Target, the polymerase beta nucleotidyltransferase domain-containing protein from the Bacteroidota/Chlorobiota group: MSDPYASYRATMRRRGEQARREQERRRRRARTTARRVAAYLRRTYGADRVVLFGSIAGEEIPLGPRSDIDLAVWGLDAADYFEAVARVQDEAAPFPVDLVRIEQCPESLRNVIQREGREL

Starting nanobody (VHH), numbered sequentially along its chain: QVQLVESGGGLVQAGGSLRLSCAASGFTISRYDTGWYRQAPGKQRELVAAILSSGSTIYADFVEGRFTISRGNAKNTVYLQMNSLSVEDTAVYYCATPIISYELGHGTYWGQGTQVTVSS

This is the structural model for those sequences.
């Protein structure tokens, strides 16, 4: 005998699985993009280190449609940093990028980056 | 809550002057570094000038002494005085403030931009 709700539950399961796969694909694309941006920062500005942190670096936080790539960078002076802030947007399109200069980070954010970050 | 709004753009003849304003709300702009950027159609967004929380200033080479960045603390606003404008200065001008605070969040806040058009 058919369960009158079986079709509904099957549809909801499929939507859930599709959403998870979409999240996984988007996270992979964002991480690939982040690695490209890190290489750009090292080549163009001589960055010493680049660390991915935030929601793209983790696996448990759902990504929004406009989730930022969060990068911490070491070894840029202020002029290079301000130029890089604009340039990385082009390198990372269509992903938005937040670029954080570690030398100016408060201790609490530095600790988050150290605990949860992924060196690129 | 954090917002930057640019104003002061418009149409001006070559050789003329404009003063752009970047009004901040939701934070004290003098506690952070703020940059003016510009983007012409089909071009990368590029740094024009920056003012650091210390009051130190940075200018792109193409500015050649024609522009002055400043800060008005009473109005919570960063200004860009642009003199001796030429057709090459035609662009959308953006202000941006990198904010690094766990209370306000981390990231670069951008305004929506103000159009500057220089006619010959």
């Amino acid at each position: 005998m058919s369960d009158p709700y079986a079709s509904y539950r099957a549809t909801m399961r499929r939507r859930g699985e599709q959403a998870r796969r979409e999240q996984e694909r988007r996270r992979r694309r964002a991480r690939t993009t982040a690695r490209r941006v890190a290489a750009y920062l090292r080549r163009t500005y001589g960055a010493d280190r680049v660390v991915l942190f935030g929601s793209i670096a983790g696996e448990e936080i759902p990504l929004g449609p406009r989730s930022d790539i969060d990068l911490a960078v070491w070894g840029l002076d202020a002029a290079d940093y301000f130029e890089a802030v604009a340039r990385v947007q082009d390198e990372a399109a269509p992903f938005p990028v937040d670029l954080v200069r570690i030398e100016q980070c408060p201790e609490s954010l530095r600790n988050v980056i150290q605990r949860e970050g992924r060196e690129l | 809550q954090v917002q930057l709004v640019e104003s002061g753009g418009g149409l001006v003849q070559a050789g003329g002057s404009l003063r752009l304003s970047c009004a901040a709300s939701g934070f004290t702009i003098s506690r952070y570094d703020t940059g003016w950027y510009r983007q012409a159609p089909g071009k990368q967004r590029e740094l024009v000038a920056a003012i650091l929380s210390s009051g130190s200033t940075i200018y792109a080479d193409f500015v050649e002494g024609r522009f002055t960045i400043s800060r008005g603390n009473a109005k919570n606003t960063v200004y860009l005085q642009m003199n001796s404008l030429s057709v090459e200065d035609t662009a959308v001008y953006y202000c941006a403030t990198p904010i690094i605070s766990y209370e306000l969040g981390h990231g670069t806040y951008w305004g929506q931009g103000t159009q500057v058009t220089v006619s010959s």

All structures and binding effects described here were predicted by computation rather than measured.

## Mutant 1: P98→F

P98→F was predicted to render the binder more potent than the starting design. In CDR3, the proline had rested against target Y81 and F82. Phenylalanine kept both and also reached V85 on the same helix, probably covering this hydrophobic patch more fully. Although binder Q44 lost its packing against target R87, the mutant became the current lead.

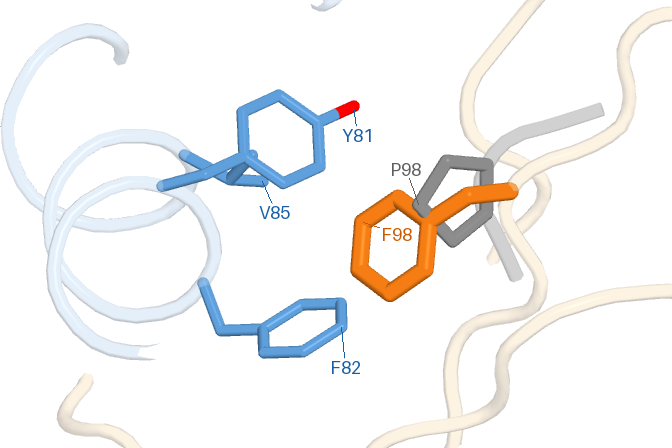
P98→F beside target Y81, F82 and V85, with the old side chain gray, the new one orange and target residues blue. Only one of the repeated predictions is pictured each time, with dashes for its possible hydrogen bonds; the text goes by what most predictions agree on, which may be fewer bonds.

## Mutant 2: D33→H and H106→Y

D33→H with H106→Y: predicted binding deteriorated sharply versus the current lead. In CDR1, H33 still touched target F82 but lacked the aspartate's hydrogen bond to Q104. In CDR3, Y106 stayed against target F53, V100 and L109 but lacked the histidine's bonds to D70 and D98. Either polar loss may have contributed, and both mutations were dropped.

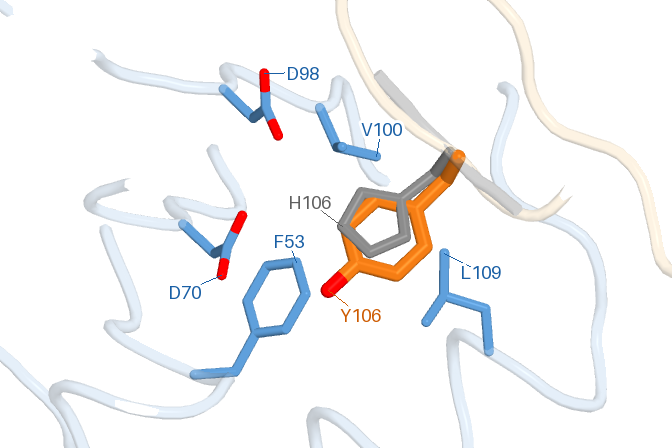
H106→Y with target F53, D70, D98, V100 and L109.

## Mutant 3: D33→Q and F98→I

For D33→Q with F98→I, the model expected binding to fall steeply. Q33 touched target F82 without bonding to Q104, while the smaller I98 kept target Y81 and F82 but no longer reached V85. Binder Q44 also lost its hydrogen bond to target D90. The cost could not be assigned to either mutation, and the lead stood.

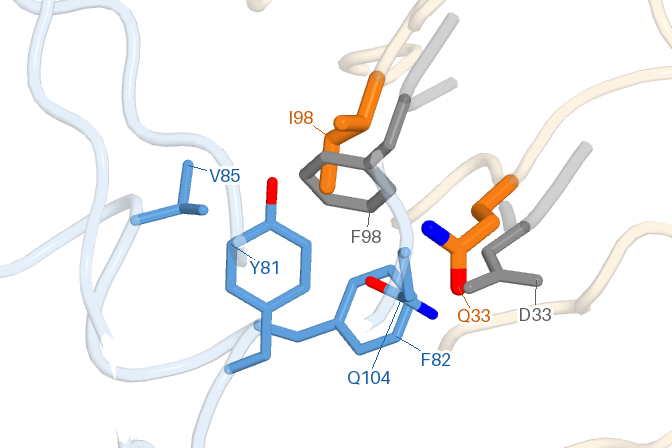
F98→I and D33→Q with target Y81, F82, V85 and Q104.

## Mutant 4: G107→Y

The short version for G107→Y: better predicted binding. This CDR3 glycine had only grazed target D98. Tyrosine lay against target F53, D98, V100 and L109, and its backbone hydrogen-bonded to D98. Nearby, binder Y102 gained target L109 and V112, while binder H106 left F53 and switched a hydrogen bond from D70 to D68. The ring probably helped by covering a largely nonpolar surface. Y107 joined F98 in the lead.

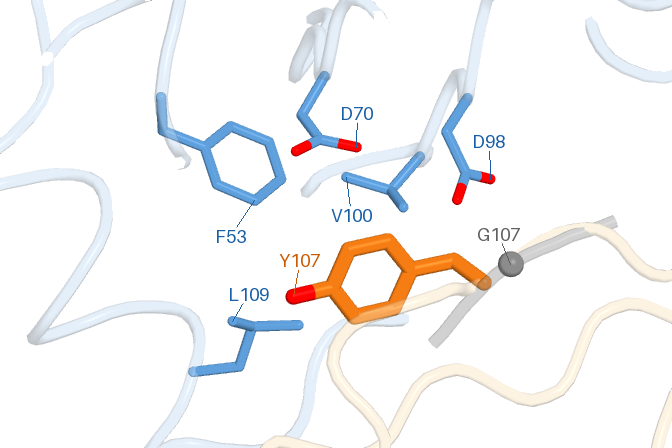
G107→Y with target F53, D70, D98, V100 and L109.

## Mutant 5: T108→I

The computed affinity of T108→I came out about even with the current lead. This CDR3 threonine had bonded to target D98 through both backbone and side chain. Isoleucine kept the backbone bond and exchanged the other for packing against target V85 and L99, apparently a fair trade. T108 was retained.

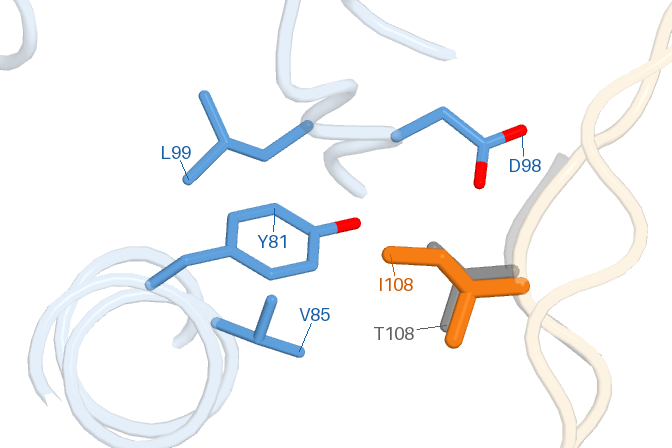
T108→I with target Y81, V85, D98 and L99.

## Mutant 6: F98→T

F98→T was predicted to leave the binder far less potent than the current lead. Threonine made a hydrogen bond to target Y81 but gave up the ring's packing across Y81, F82 and V85. A small polar group seemed a poor substitute for hydrophobic coverage of this helix, and F98 stayed.

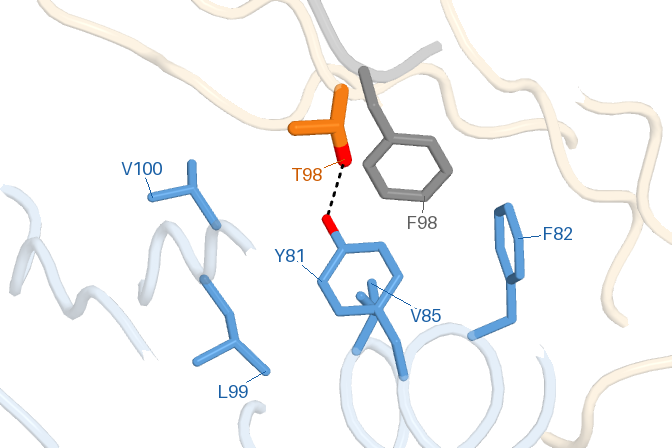
F98→T with target Y81, F82, V85, L99 and V100.

## Mutant 7: Y107→M and T108→Y

Y107→M with T108→Y: modelled binding weakened greatly versus the current lead. M107 preserved the tyrosine's contacts except target L109. Y108 lost the threonine's hydrogen bonds to target D98, instead lying against V85, D98 and L99 and bonding to the L99 backbone. The missing ring at 107 or the added bulk at 108 could have been responsible. Neither mutation was kept.

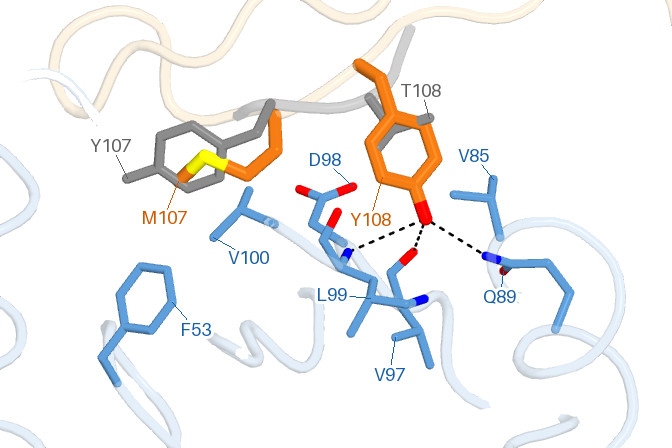
T108→Y and Y107→M with target residues including F53, V85, D98, L99 and V100.

## Mutant 8: I99→G

For I99→G, the model expected binding to hold. This CDR3 isoleucine had no consistent target contact, and glycine only brushed target P106. Small gains in framework packing came with losses at binder I100. The bond from binder D33 to target Q104 also disappeared, suggesting that it was not essential by itself. The lead kept I99.

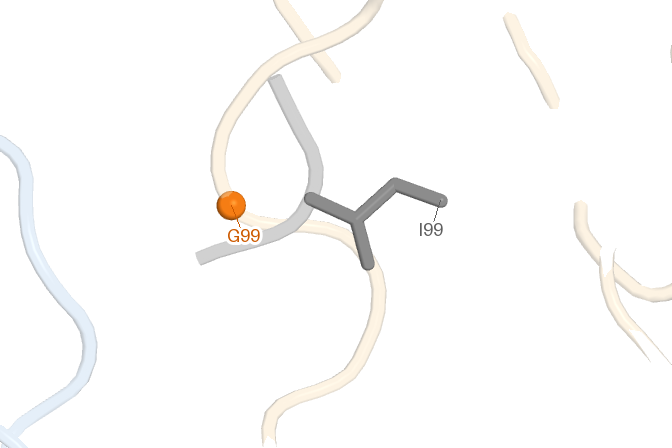
I99→G, with no target residue near enough to be drawn.

## Mutant 9: Y107→L

In short, Y107→L gave worse predicted binding than the current lead. Leucine made only glancing contact with target D98, losing the backbone bond and the packing against F53, V100 and L109. Hydrophobicity alone seemed insufficient without the reach and flat face of tyrosine, which was retained.

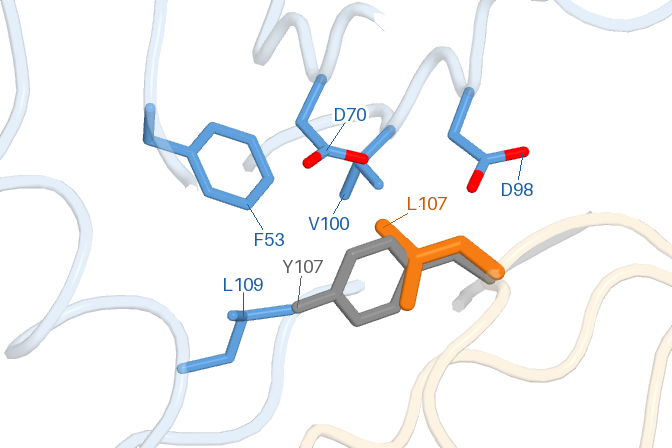
Y107→L with target F53, D70, D98, V100 and L109.

## Mutant 10: A50→F

The predicted affinity of A50→F came out far behind the current lead. This CDR2 alanine had sat against target F82. The mutant could not be placed reliably on the target, so no new contacts could be read. A large ring plausibly crowded the space that F82 occupied, and A50 stayed.

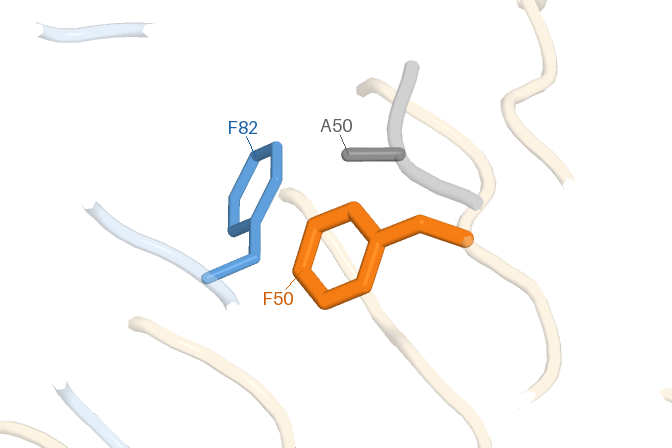
A50→F with target F82.

## Mutant 11: T108→L

T108→L was expected to make the binder less potent than the current lead. Leucine kept the backbone bond to target D98 and touched V85, but had neither threonine's side-chain bond nor isoleucine's contact with target L99. It may have surrendered the polar interaction for too little packing, and it was discarded.

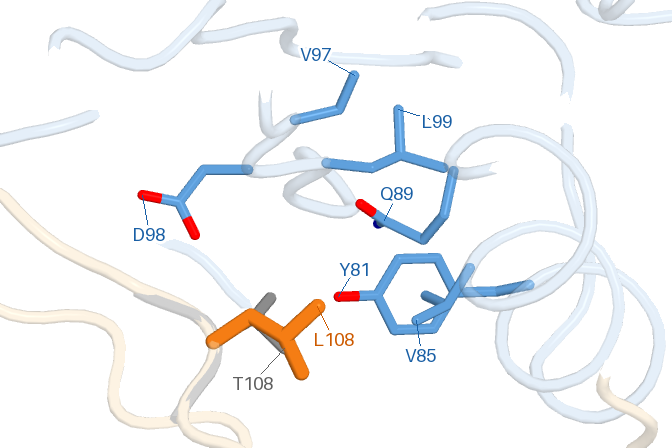
T108→L with target Y81, V85, Q89, V97, D98 and L99.

## Mutant 12: S101→Y and Y102→W

S101→Y with Y102→W: computed binding dropped far below the current lead. In CDR3, S101 had skimmed target P106, and Y101 found no lasting partner. W102 touched target L109 and V112, as tyrosine had. Binder I100 lost target V100, and binder T108 lost a bond to target D98, but these modest changes did not explain so large a drop. The pair was set aside.

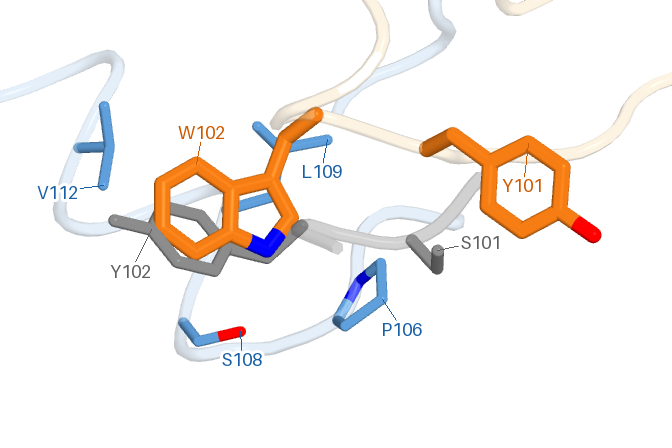
Y102→W and S101→Y with target P106, S108, L109 and V112.

## Mutant 13: I100→V and T108→N

For I100→V with T108→N, the model expected binding to rise. At CDR3 position 100, valine kept target C105 and exchanged target V100 for P106. N108 kept the backbone bond to target D98 and, in place of threonine's side-chain bond, made hydrogen bonds to Y81 and the L99 backbone while packing against D98 and L99. The amide's bridge between target helix and strand was a plausible benefit, though neither mutation was tested alone. Both entered the lead.

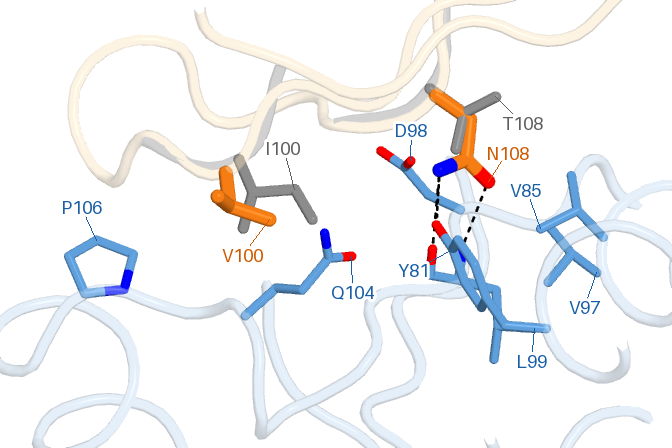
T108→N and I100→V with target residues including Y81, D98, L99 and P106.

## Mutant 14: Y102→L

The short version for Y102→L: likely no change in modelled binding. Tyrosine had touched target L109 and V112, whereas leucine touched S108 and V112 on the same helix. This surface apparently did not require an aromatic partner. The current lead kept Y102.

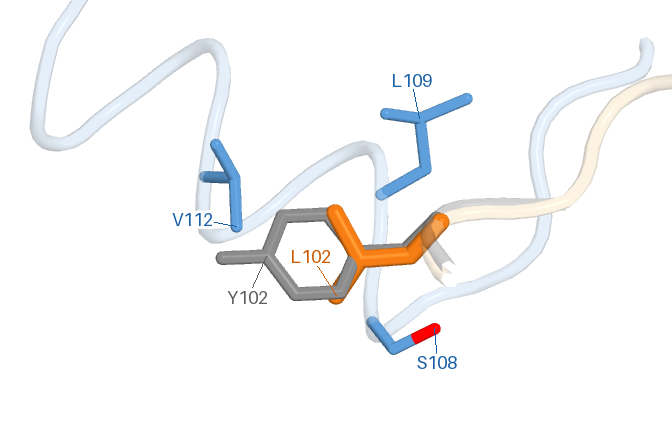
Y102→L with target S108, L109 and V112.

## Mutant 15: D33→L and I58→V

The computed affinity of D33→L with I58→V trailed the current lead by a wide margin. D33 had touched target F82 and bonded to Q104, while I58 in CDR2 had covered target A78, A79 and F82. No dependable bound arrangement emerged for the mutant, leaving the cause unresolved. Both mutations were dropped.

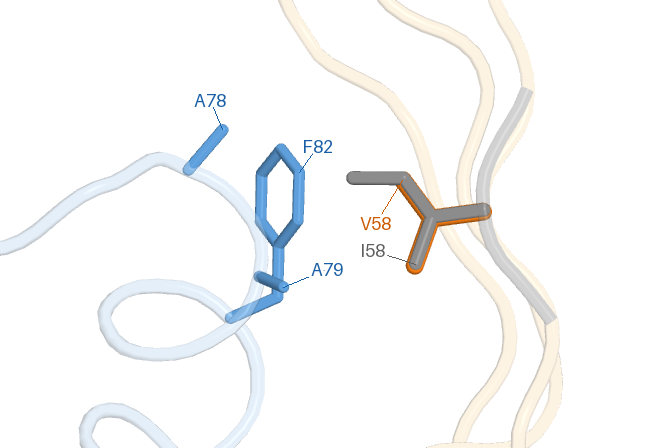
I58→V, overlaid on the earlier design's pose, with target A78, A79 and F82.

## Mutant 16: F98→N and Y107→D

F98→N with Y107→D was predicted to render the binder much less potent than the current lead. N98 retained target Y81 but lost F82 and V85. D107 abandoned target F53, V100 and L109 and put a negative charge near D68 and D98, to which binder H106 no longer bonded. Lost aromatic packing and charge repulsion were both plausible causes, and the lead stood.

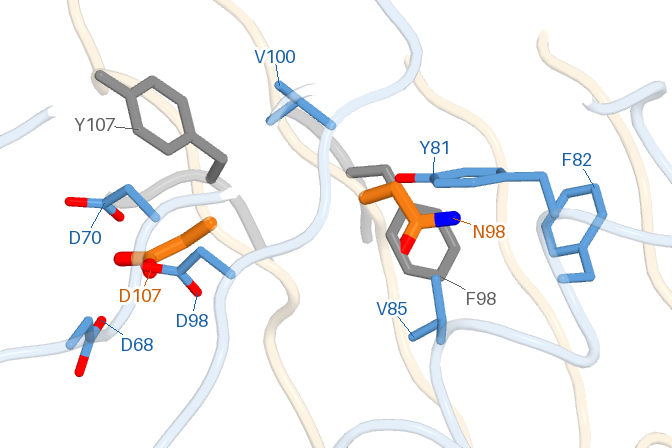
Y107→D and F98→N with target residues including D68, Y81, F82, V85 and D98.

## Mutant 17: G105→H

G105→H: predicted binding held steady versus the current lead. This CDR3 glycine had scarcely met target D98, and histidine only skirted D70 and D98. The added side chain seemed too peripheral to matter and was not carried forward.

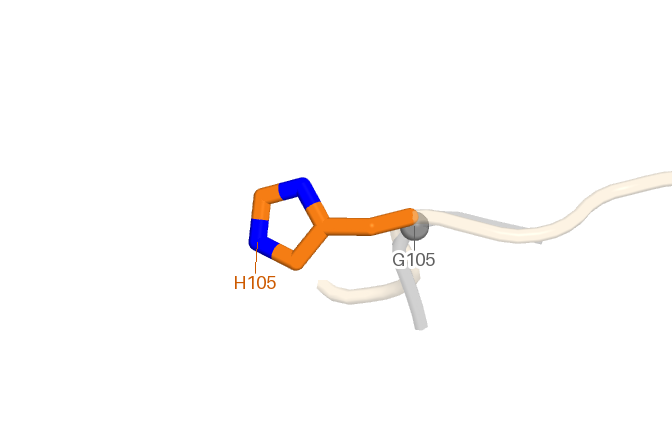
G105→H, with no target residue close enough to appear.

## Mutant 18: V100→L

For binder V100→L, the model expected binding to stay about level. Leucine kept valine's contacts with target C105 and P106 and added target V100, Q104 and L109. The contacts did not explain why this broader packing brought no gain. Valine remained in the lead.

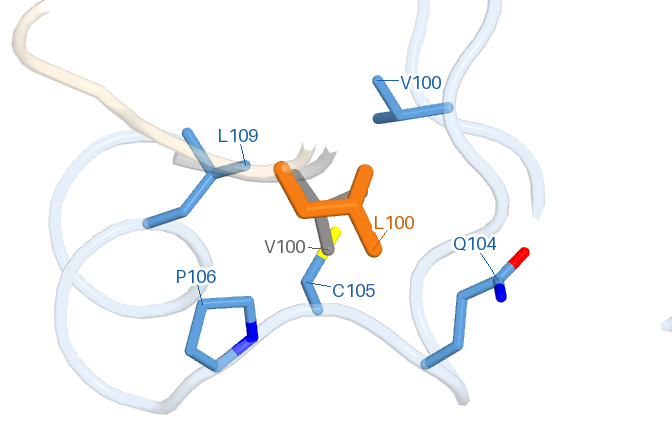
Binder V100→L with target V100, Q104, C105, P106 and L109.

## Mutant 19: N108→Q

In brief, N108→Q gave worse predicted binding than the current lead. Glutamine kept the backbone bond to target D98 and touched V85 and D98, but lost the hydrogen bonds to Y81 and the L99 backbone. Its extra methylene probably carried the amide past those partners, and N108 stayed.

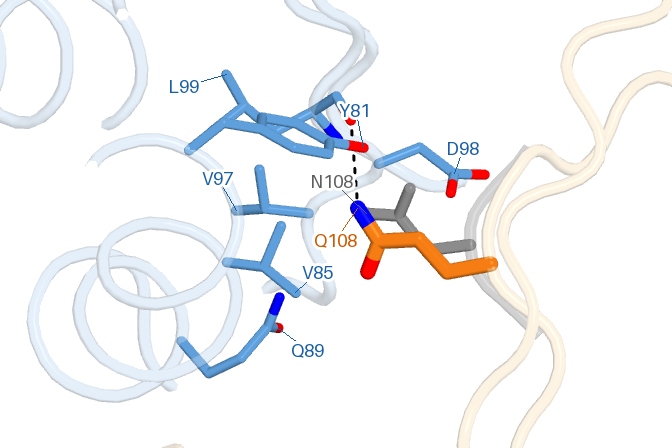
N108→Q with target Y81, V85, Q89, V97, D98 and L99.

The best design overall carried P98→F, I100→V, G107→Y and T108→N. It was predicted to bind far better than the starting design, with a confidently modelled interface.

Final sequence: QVQLVESGGGLVQAGGSLRLSCAASGFTISRYDTGWYRQAPGKQRELVAAILSSGSTIYADFVEGRFTISRGNAKNTVYLQMNSLSVEDTAVYYCATFIVSYELGHYNYWGQGTQVTVSS

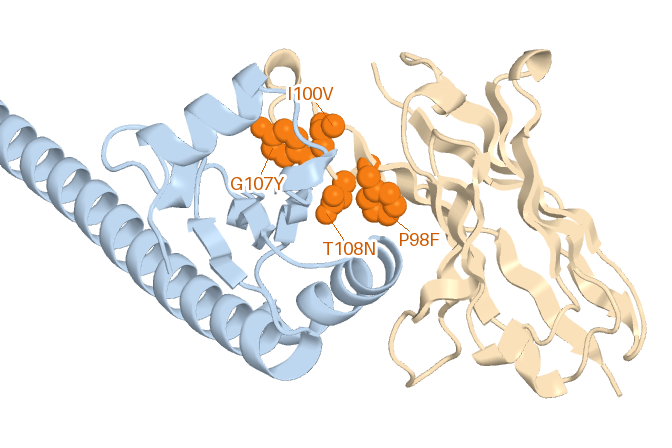
The whole final complex, with the target pale blue, the binder pale orange and the side chains that differ from the start as orange spheres.

Against this target, the predictions favored aromatic residues on two hydrophobic patches: binder F98 on target Y81, F82 and V85, and binder Y107 on target F53, V100 and L109. Target F82 was further enclosed by binder D33, Y37, L47, A50, L52 and I58, with small alanine preferred to phenylalanine at 50.

The favored polar groups sat alongside these patches. Binder H106 bonded to target D68 and D98, and the short amide of binder N108 reached target Y81 and the L99 backbone, while the binder backbone at 107 and 108 held target D98. Every replacement of binder D33 or H106 fared much worse, though always alongside another mutation. Binder positions 99, 100, 102 and 105 each tolerated the single substitution tried.

The predictions argued against smaller, nonaromatic residues at binder 98 or 107, bulk at 50, and leucine or glutamine at 108. From paired mutations only, they also disfavored a negative charge facing target D68 and D98, and enlarging binder 101 and 102 together.